# Mutating a minibinder against bacterial single-stranded DNA-binding protein

The target is a bacterial single-stranded DNA-binding protein: MSLSNVALVGNLVKAPERIEFSSGRVKTTMVVAVNSFIRSSGKTDKACDFYKVETWGKLAELAARCLNKGNQITVTGRLILDHWTDRQGTNRITPVVEASQLSLPQKGKKATQGDPDEIFDNSQEVDEEPELEELD

The starting minibinder is: SNRLEDWNRHMAEYYAEGGEEADRLFRKLLREQIKKYSPAELRVLFDRFLKENEPSELAATMLEHDFQRKLRDIAQ

This is the structural model for those sequences.
Amino acid sequence: MSLSNVALVGNLVKAPERIEFSSGRVKTTMVVAVNSFIRSSGKTDKACDFYKVETWGKLAELAARCLNKGNQITVTGRLILDHWTDRQGTNRITPVVEASQLSLPQKGKKATQGDPDEIFDNSQEVDEEPELEELD
Amino acid sequence: SNRLEDWNRHMAEYYAEGGEEADRLFRKLLREQIKKYSPAELRVLFDRFLKENEPSELAATMLEHDFQRKLRDIAQ
Repeated sequence: MSLSNVALVGNLVKAPERIEFSSGRVKTTMVVAVNSFIRSSGKTDKACDFYKVETWGKLAELAARCLNKGNQITVTGRLILDHWTDRQGTNRITPVVEASQLSLPQKGKKATQGDPDEIFDNSQEVDEEPELEELD
Repeated sequence: SNRLEDWNRHMAEYYAEGGEEADRLFRKLLREQIKKYSPAELRVLFDRFLKENEPSELAATMLEHDFQRKLRDIAQ
């Protein structure tokens, strides 16, 4: 059981990335922009924080199918502080949220009730098919 | 030094400089190849991708994190 919990509301900055591993496991990764306000010397500035959100399995499939860039989502999950070393040898800490719950919008559904957005594909990919790739 | 604020600042700079295109191309490449190749072979493909696309140092750093996450996911 995780001892860390976060809840956030924000907007997707890019289309969700669905990836299936050879094991058969499916992961969906999202980046969520969360607006905040920063007070500095009596001034209020608007700022934006970014959170990498990952999810697995059934929720991953649903997110990839139903979410697009710009959609607002609510995420509940655990916060992971990923320690890694970059290409220059610098140690870095990157927060990652492993989502256990996501709200899913009903984009384009004002005219119809209860329908998923299947025919118009809420999880739009910019490229339809793989490009030619040459491996040496 | 390693701080959480570095991540957020790097992401903001990444999107300000138009890193979304490099990210899109990388995601497309990896989606097709992750089932076919070993982690070592994927590293070669990723390094070649970076050389061929020449993203900014910031973009390359963000993509490296995403790539390392995916490699660890294969091992698990």

All structures and changes in binding described here come from computational prediction, with nothing measured in the laboratory.

1. R3Q is predicted to be neutral. In the binder's N-terminal loop, Arg3 has no stable partner, whereas Gln3 lies against target Arg92 and Ile93 and hydrogen-bonds to the Ile93 backbone. The added contacts bring no evident advantage, and the starting design remains the parent sequence.

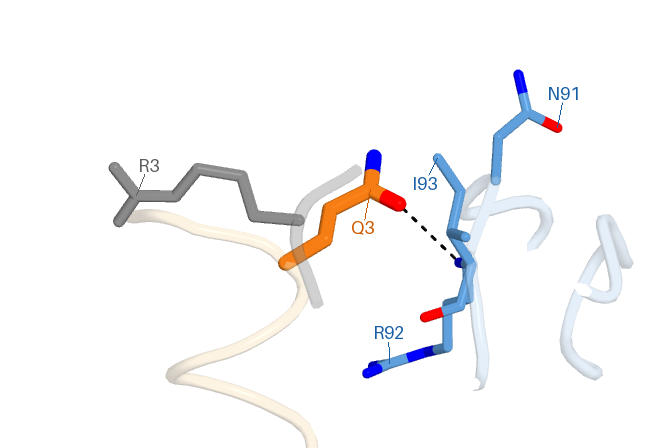
R3Q, with the old side chain in gray, the new one in orange, and target Asn91, Arg92 and Ile93 in blue. Throughout, dashed lines are the polar contacts of just the one model drawn; the description keeps to bonds found in a majority of the models.

2. W7Y+R24K+H65F ranks about level with the parent sequence. In helix 1, Tyr7 loses the tryptophan's contacts with target Phe50, Thr94 and Pro95. In helix 4, Phe65 trades a hydrogen bond to target Asp82 for broader packing around Trp84, so loss and gain may cancel. Binder position 24 stays clear of the interface.

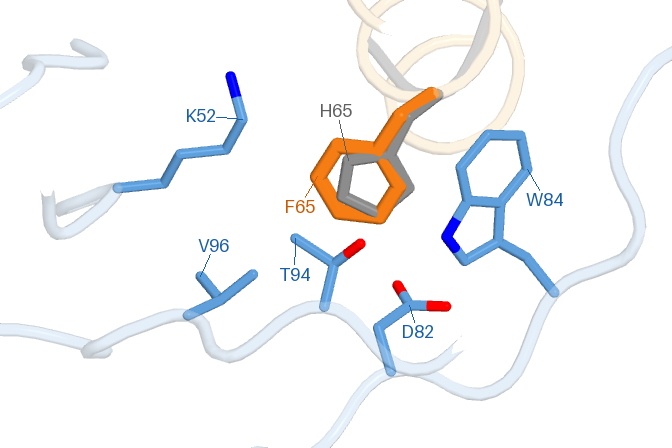
H65F with target Lys52, Asp82, Trp84, Thr94 and Val96.

3. R69L+K70A+D73S leaves predicted binding essentially unchanged. These helix 4 mutations remove salt bridges to target Glu54, Asp82, Glu17 and Lys27, although Ser73 hydrogen-bonds to Lys27 and still touches Phe21 and Trp56. The bridges may contribute little overall, since pairing charges also costs them favorable interactions with water.

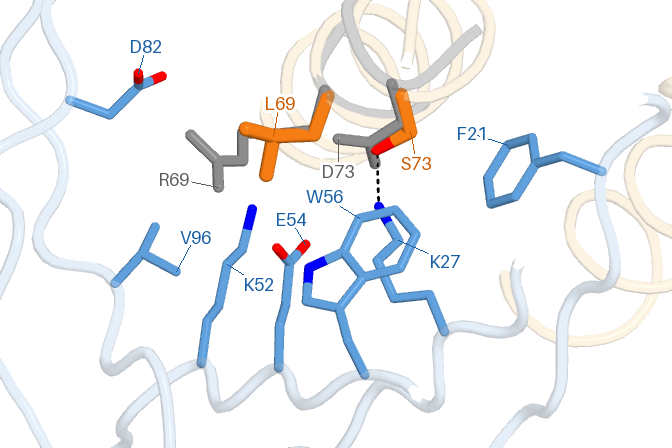
R69L and D73S with target Phe21, Lys27, Glu54, Trp56 and Asp82.

4. L4M has little effect on predicted affinity. Leu4, in the binder's opening loop, rests on target Pro95, while the more flexible methionine only grazes Ile93. This loop contact appears dispensable.

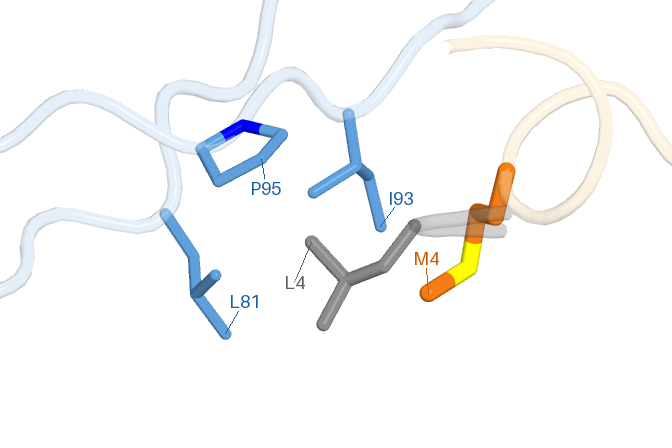
L4M with target Leu81, Ile93 and Pro95.

5. H65F alone is predicted to be neutral. Phenylalanine cannot keep the histidine's hydrogen bond to target Asp82, but it extends the packing from Trp84 and Thr94 to Lys52, Asp82 and Val96. The binder also shifts, and its Trp7, Asn8 and Met11 lose contacts, which may offset the gain.

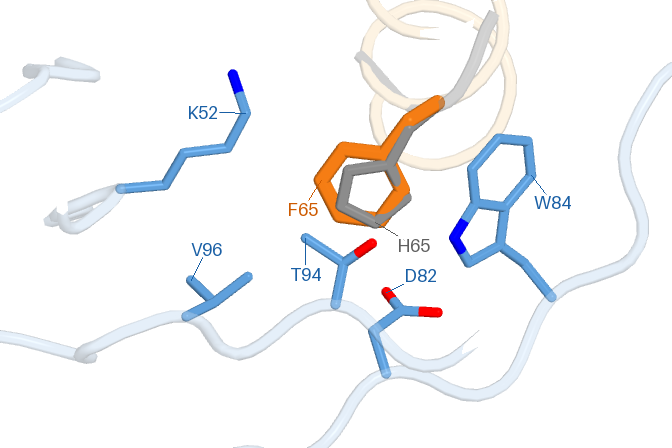
H65F beside target Lys52, Asp82, Trp84, Thr94 and Val96.

6. E20D+K35S+R69A is predicted to be deleterious. Binder Asp20 preserves the salt bridge to target Lys69. The short Ser35, in helix 2, loses target Glu20, Phe21 and Ser22, and Ala69 loses Glu54, Asp82 and Val96. Because mutant 3 tolerates replacing Arg69, suspicion falls on K35S, though this combination does not isolate it.

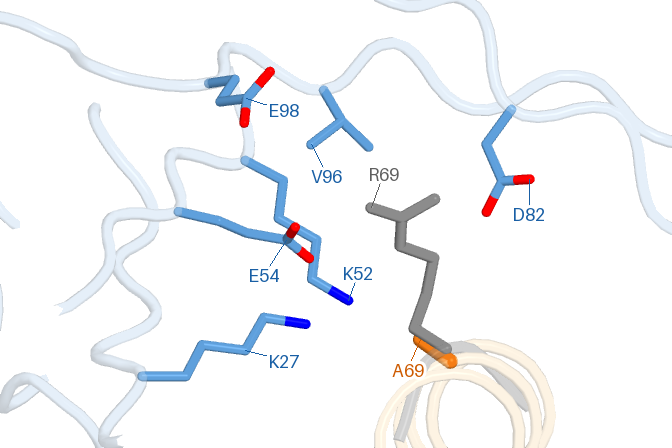
R69A with target Lys27, Glu54, Asp82 and Val96.

7. R27A gives higher predicted affinity. Arg27, in helix 2, hydrogen-bonds to the backbone of target Ala15 and Pro16 but holds its positive charge near Lys14. Alanine keeps contact with target Glu17, and binder Glu20 now settles against target Lys14 and Lys69. Relief of repulsion plausibly outweighs the lost hydrogen bonds. This mutant becomes the parent sequence.

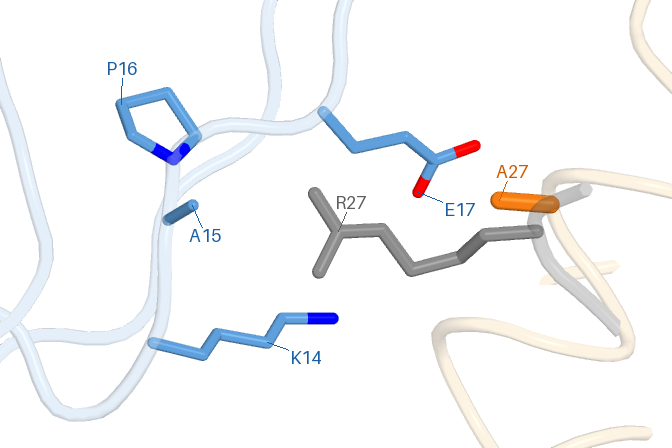
R27A with target Lys14, Ala15, Pro16 and Glu17.

8. K35D+H65Y+R69K ranks far worse than the new parent sequence. Asp35 loses the salt bridge to target Glu20 and brings an acid to that acidic site. Lys69 keeps a bridge to target Glu54 but not Asp82, while Tyr65 retains most of the histidine's contacts. The charge reversal is a likely cause, but the effects cannot be separated here.

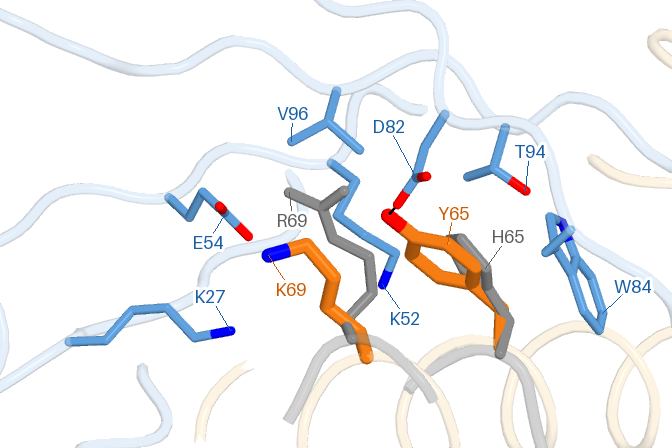
H65Y and R69K with target Lys52, Glu54, Asp82, Trp84 and Thr94.

9. E57Q is predicted to be neutral and is not retained. Either side chain at this helix 4 position merely brushes target Gln88, so the charge seems to matter little.

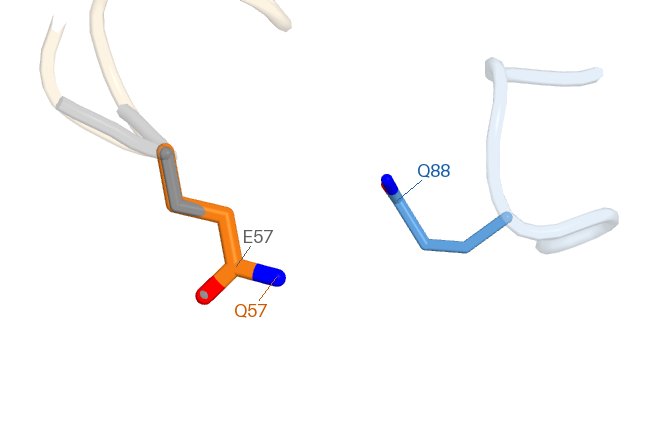
E57Q with target Gln88.

10. L50F+D66E+I74D makes predicted binding much weaker. Phe50, in helix 3, largely loses the leucine's contact with target Arg87, and Glu66 remains near the like-charged target Glu17. Asp74 gains hydrogen bonds to target Ser22 but sets a charge against Phe21, a ring probably better served by isoleucine. Binder helix 1 also loses packing, so the cost may be shared.

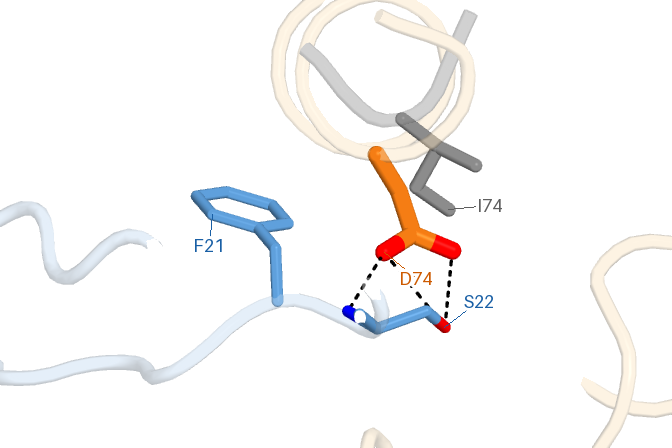
I74D with target Phe21 and Ser22.

11. E57D ranks alongside the parent sequence, which stays unchanged. The shorter acid gives up the faint contact with target Gln88, again suggesting that binder position 57 is peripheral.

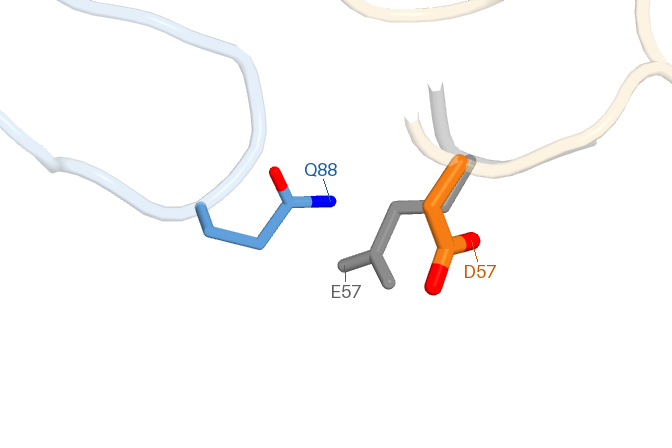
E57D with target Gln88.

12. M11Q lowers predicted affinity. Both side chains reach from helix 1 to target Phe50, but glutamine offers a polar amide where methionine offers a nonpolar thioether. The aromatic ring probably prefers the latter, and a restored salt bridge between binder Asp66 and target Lys52 does not make up the difference.

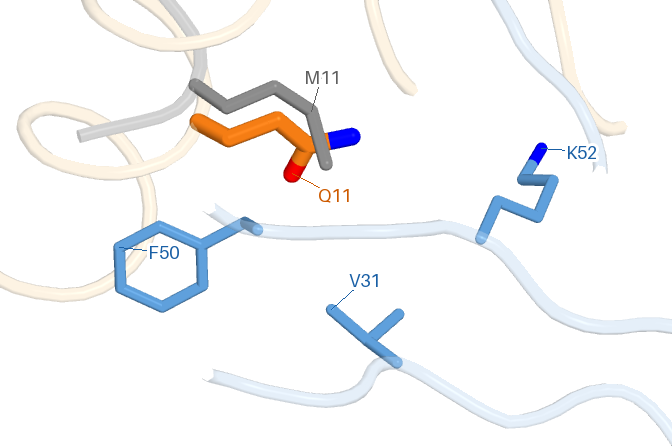
M11Q with target Val31, Phe50 and Lys52.

13. Y15F is predicted to be deleterious. Without its hydroxyl, this helix 1 ring still meets target Val13 but exchanges Val31 for Lys14. Tyrosine may seat the ring better, although it shows no hydrogen bond to the target and the contacts do not fully explain the loss.

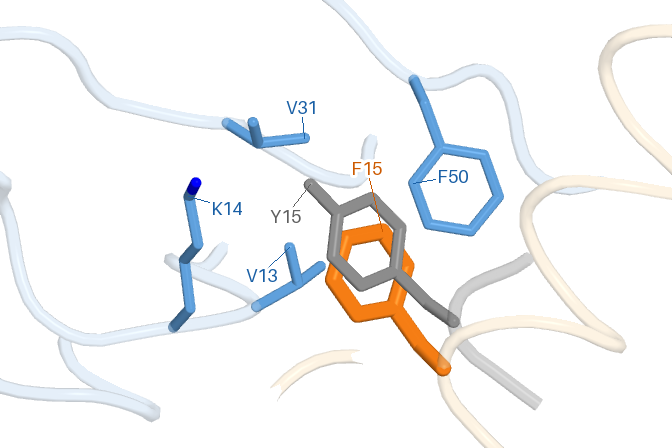
Y15F with target Val13, Lys14, Val31 and Phe50.

14. K35G+M62R+R72E ranks far worse. The mutant cannot be placed reliably on the target, so only the old contacts offer clues. Gly35 removes the side chain that pairs with target Glu20 and may loosen helix 2. In helix 4, Arg62 could repel target Lys52, and Glu72 reverses a charge that pairs with target Asp82.

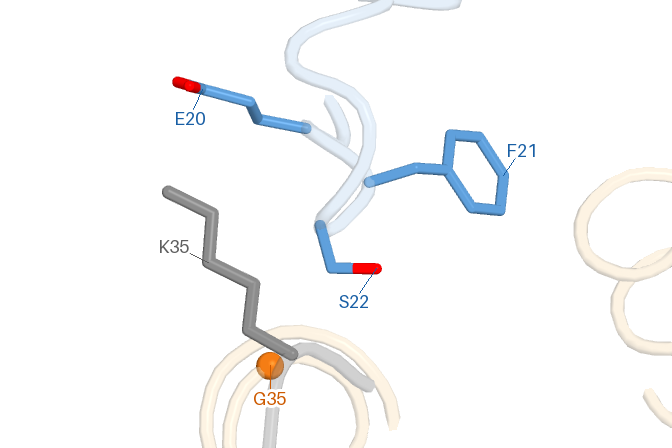
K35G, with the mutant laid onto the parent's pose, beside target Glu20, Phe21 and Ser22.

15. M11V+K35R+M62Q weakens predicted binding. Arg35 keeps the salt bridge to target Glu20, Val11 still meets target Phe50, and Gln62, like the methionine, hardly reaches target Lys52. Short, branched valine may suit helix 1 poorly, and Arg35 loses target Ser22, but the contacts single out no cause.

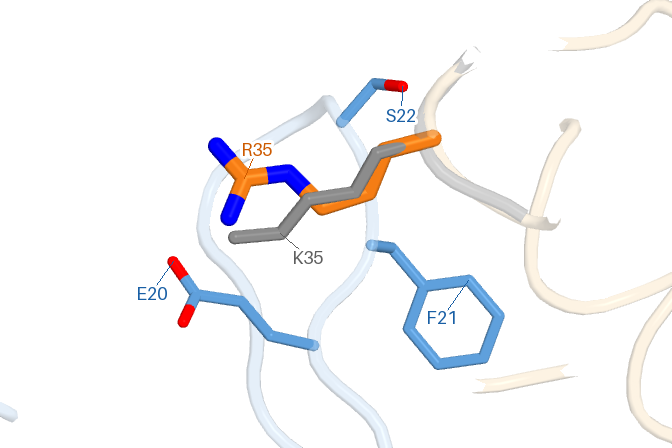
K35R with target Glu20, Phe21 and Ser22.

16. N2Q+M11K+R69K is predicted to be deleterious. Binder loop position 2 has no lasting contact before or after. Lys11 brings a charge to target Phe50, and Lys69 bridges to target Glu54 but no longer to Asp82. The result fits a preference for methionine at position 11, though R69K may contribute.

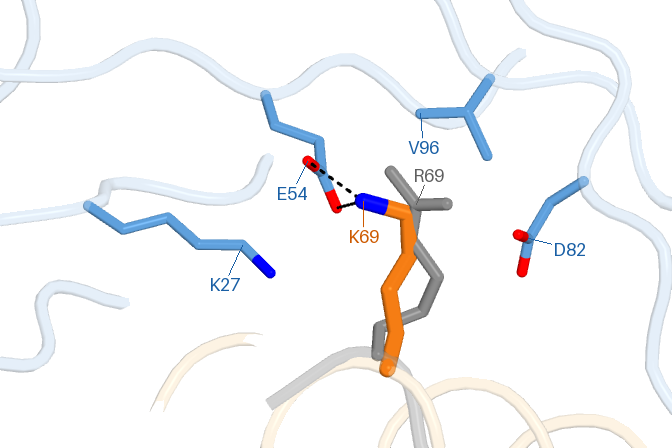
R69K with target Lys27, Glu54, Asp82 and Val96.

17. With L30R+I34Q+L50F, predicted affinity is much lower. In helix 2, Arg30 gains a salt bridge to target Glu17, but Gln34 abandons the isoleucine's packing against target Ile19 and Phe21. Phe50 maintains contact with target Arg87. Losing nonpolar cover may cost more than the new bridge repays, although L50F is also present in the poorly ranked mutant 10.

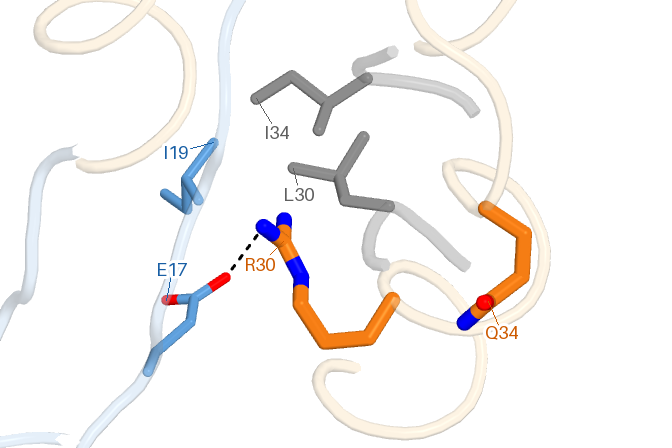
I34Q and L30R, with the old binder laid onto the new pose, beside target Glu17 and Ile19.

18. K35E is predicted to be strongly deleterious. Lys35 lies along target Glu20, Phe21 and Ser22 and forms a salt bridge with Glu20, whereas glutamate retains only the Ser22 contact. This single mutation isolates the position and suggests that a positive partner for target Glu20 matters, consistent with mutants 6, 8 and 14.

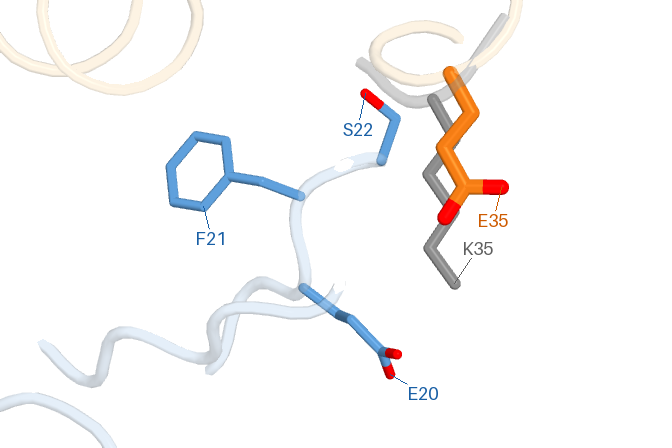
K35E with target Glu20, Phe21 and Ser22.

19. W7Y+H65F+K70Y is predicted to be beneficial and is carried forward. Tyr7 touches target Pro95 in place of Trp84, and Phe65 exchanges hydrogen bonds for wider packing. In helix 4, Tyr70 gives up the lysine's salt bridge to target Glu17 and covers Phe21 as well as Ile19. Binder Arg31 takes over the Glu17 bridge, and binder Asp66 pairs with target Lys52. The first two mutations appear in neutral mutant 2, which points toward K70Y, but that mutant lacks R27A and K70Y is never tested alone.

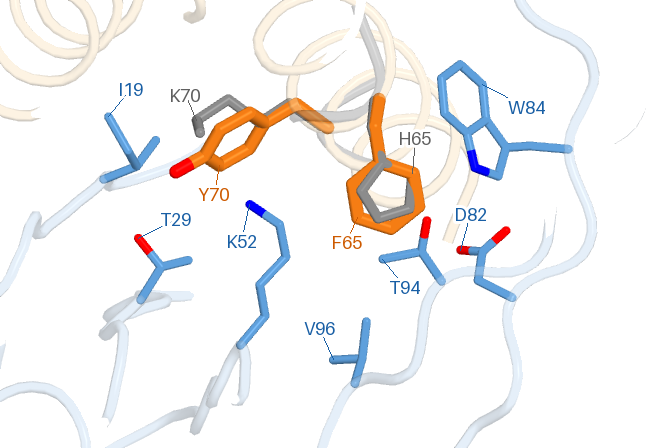
H65F and K70Y with target Ile19, Lys52, Asp82, Trp84, Thr94 and Val96.

The best design overall is mutant 19, which carries W7Y+R27A+H65F+K70Y and ranks far better than the starting sequence: SNRLEDYNRHMAEYYAEGGEEADRLFAKLLREQIKKYSPAELRVLFDRFLKENEPSELAATMLEFDFQRYLRDIAQ

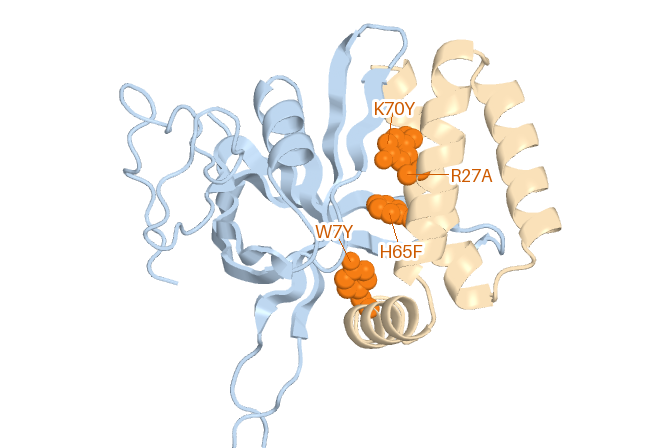
The final complex, with the target in pale blue, the binder in pale orange, and side chains that differ from the start as orange spheres.

The predictions favor a binder that covers this target's nonpolar patches and matches selected charges. On helix 1, they prefer methionine at position 11 against target Phe50 and tyrosine at position 15 against target Val13 and Val31. On helix 2, they favor lysine at position 35 opposite target Glu20, and alanine over arginine at position 27 near target Lys14. Combined mutations suggest, less firmly, that target Ile19 and Phe21 are best covered by nonpolar or aromatic side chains at binder positions 34, 70 and 74. Binder position 65 accepts histidine or phenylalanine against target Trp84, while positions 3, 4 and 57 tolerate the changes tried.

The predictions argue against an acid at binder position 35, arginine crowding target Lys14, and polar replacements at binder position 11 and probably 34 and 74. An extra hydrogen bond or salt bridge does not by itself promise stronger predicted binding, especially when it comes at the expense of nonpolar packing.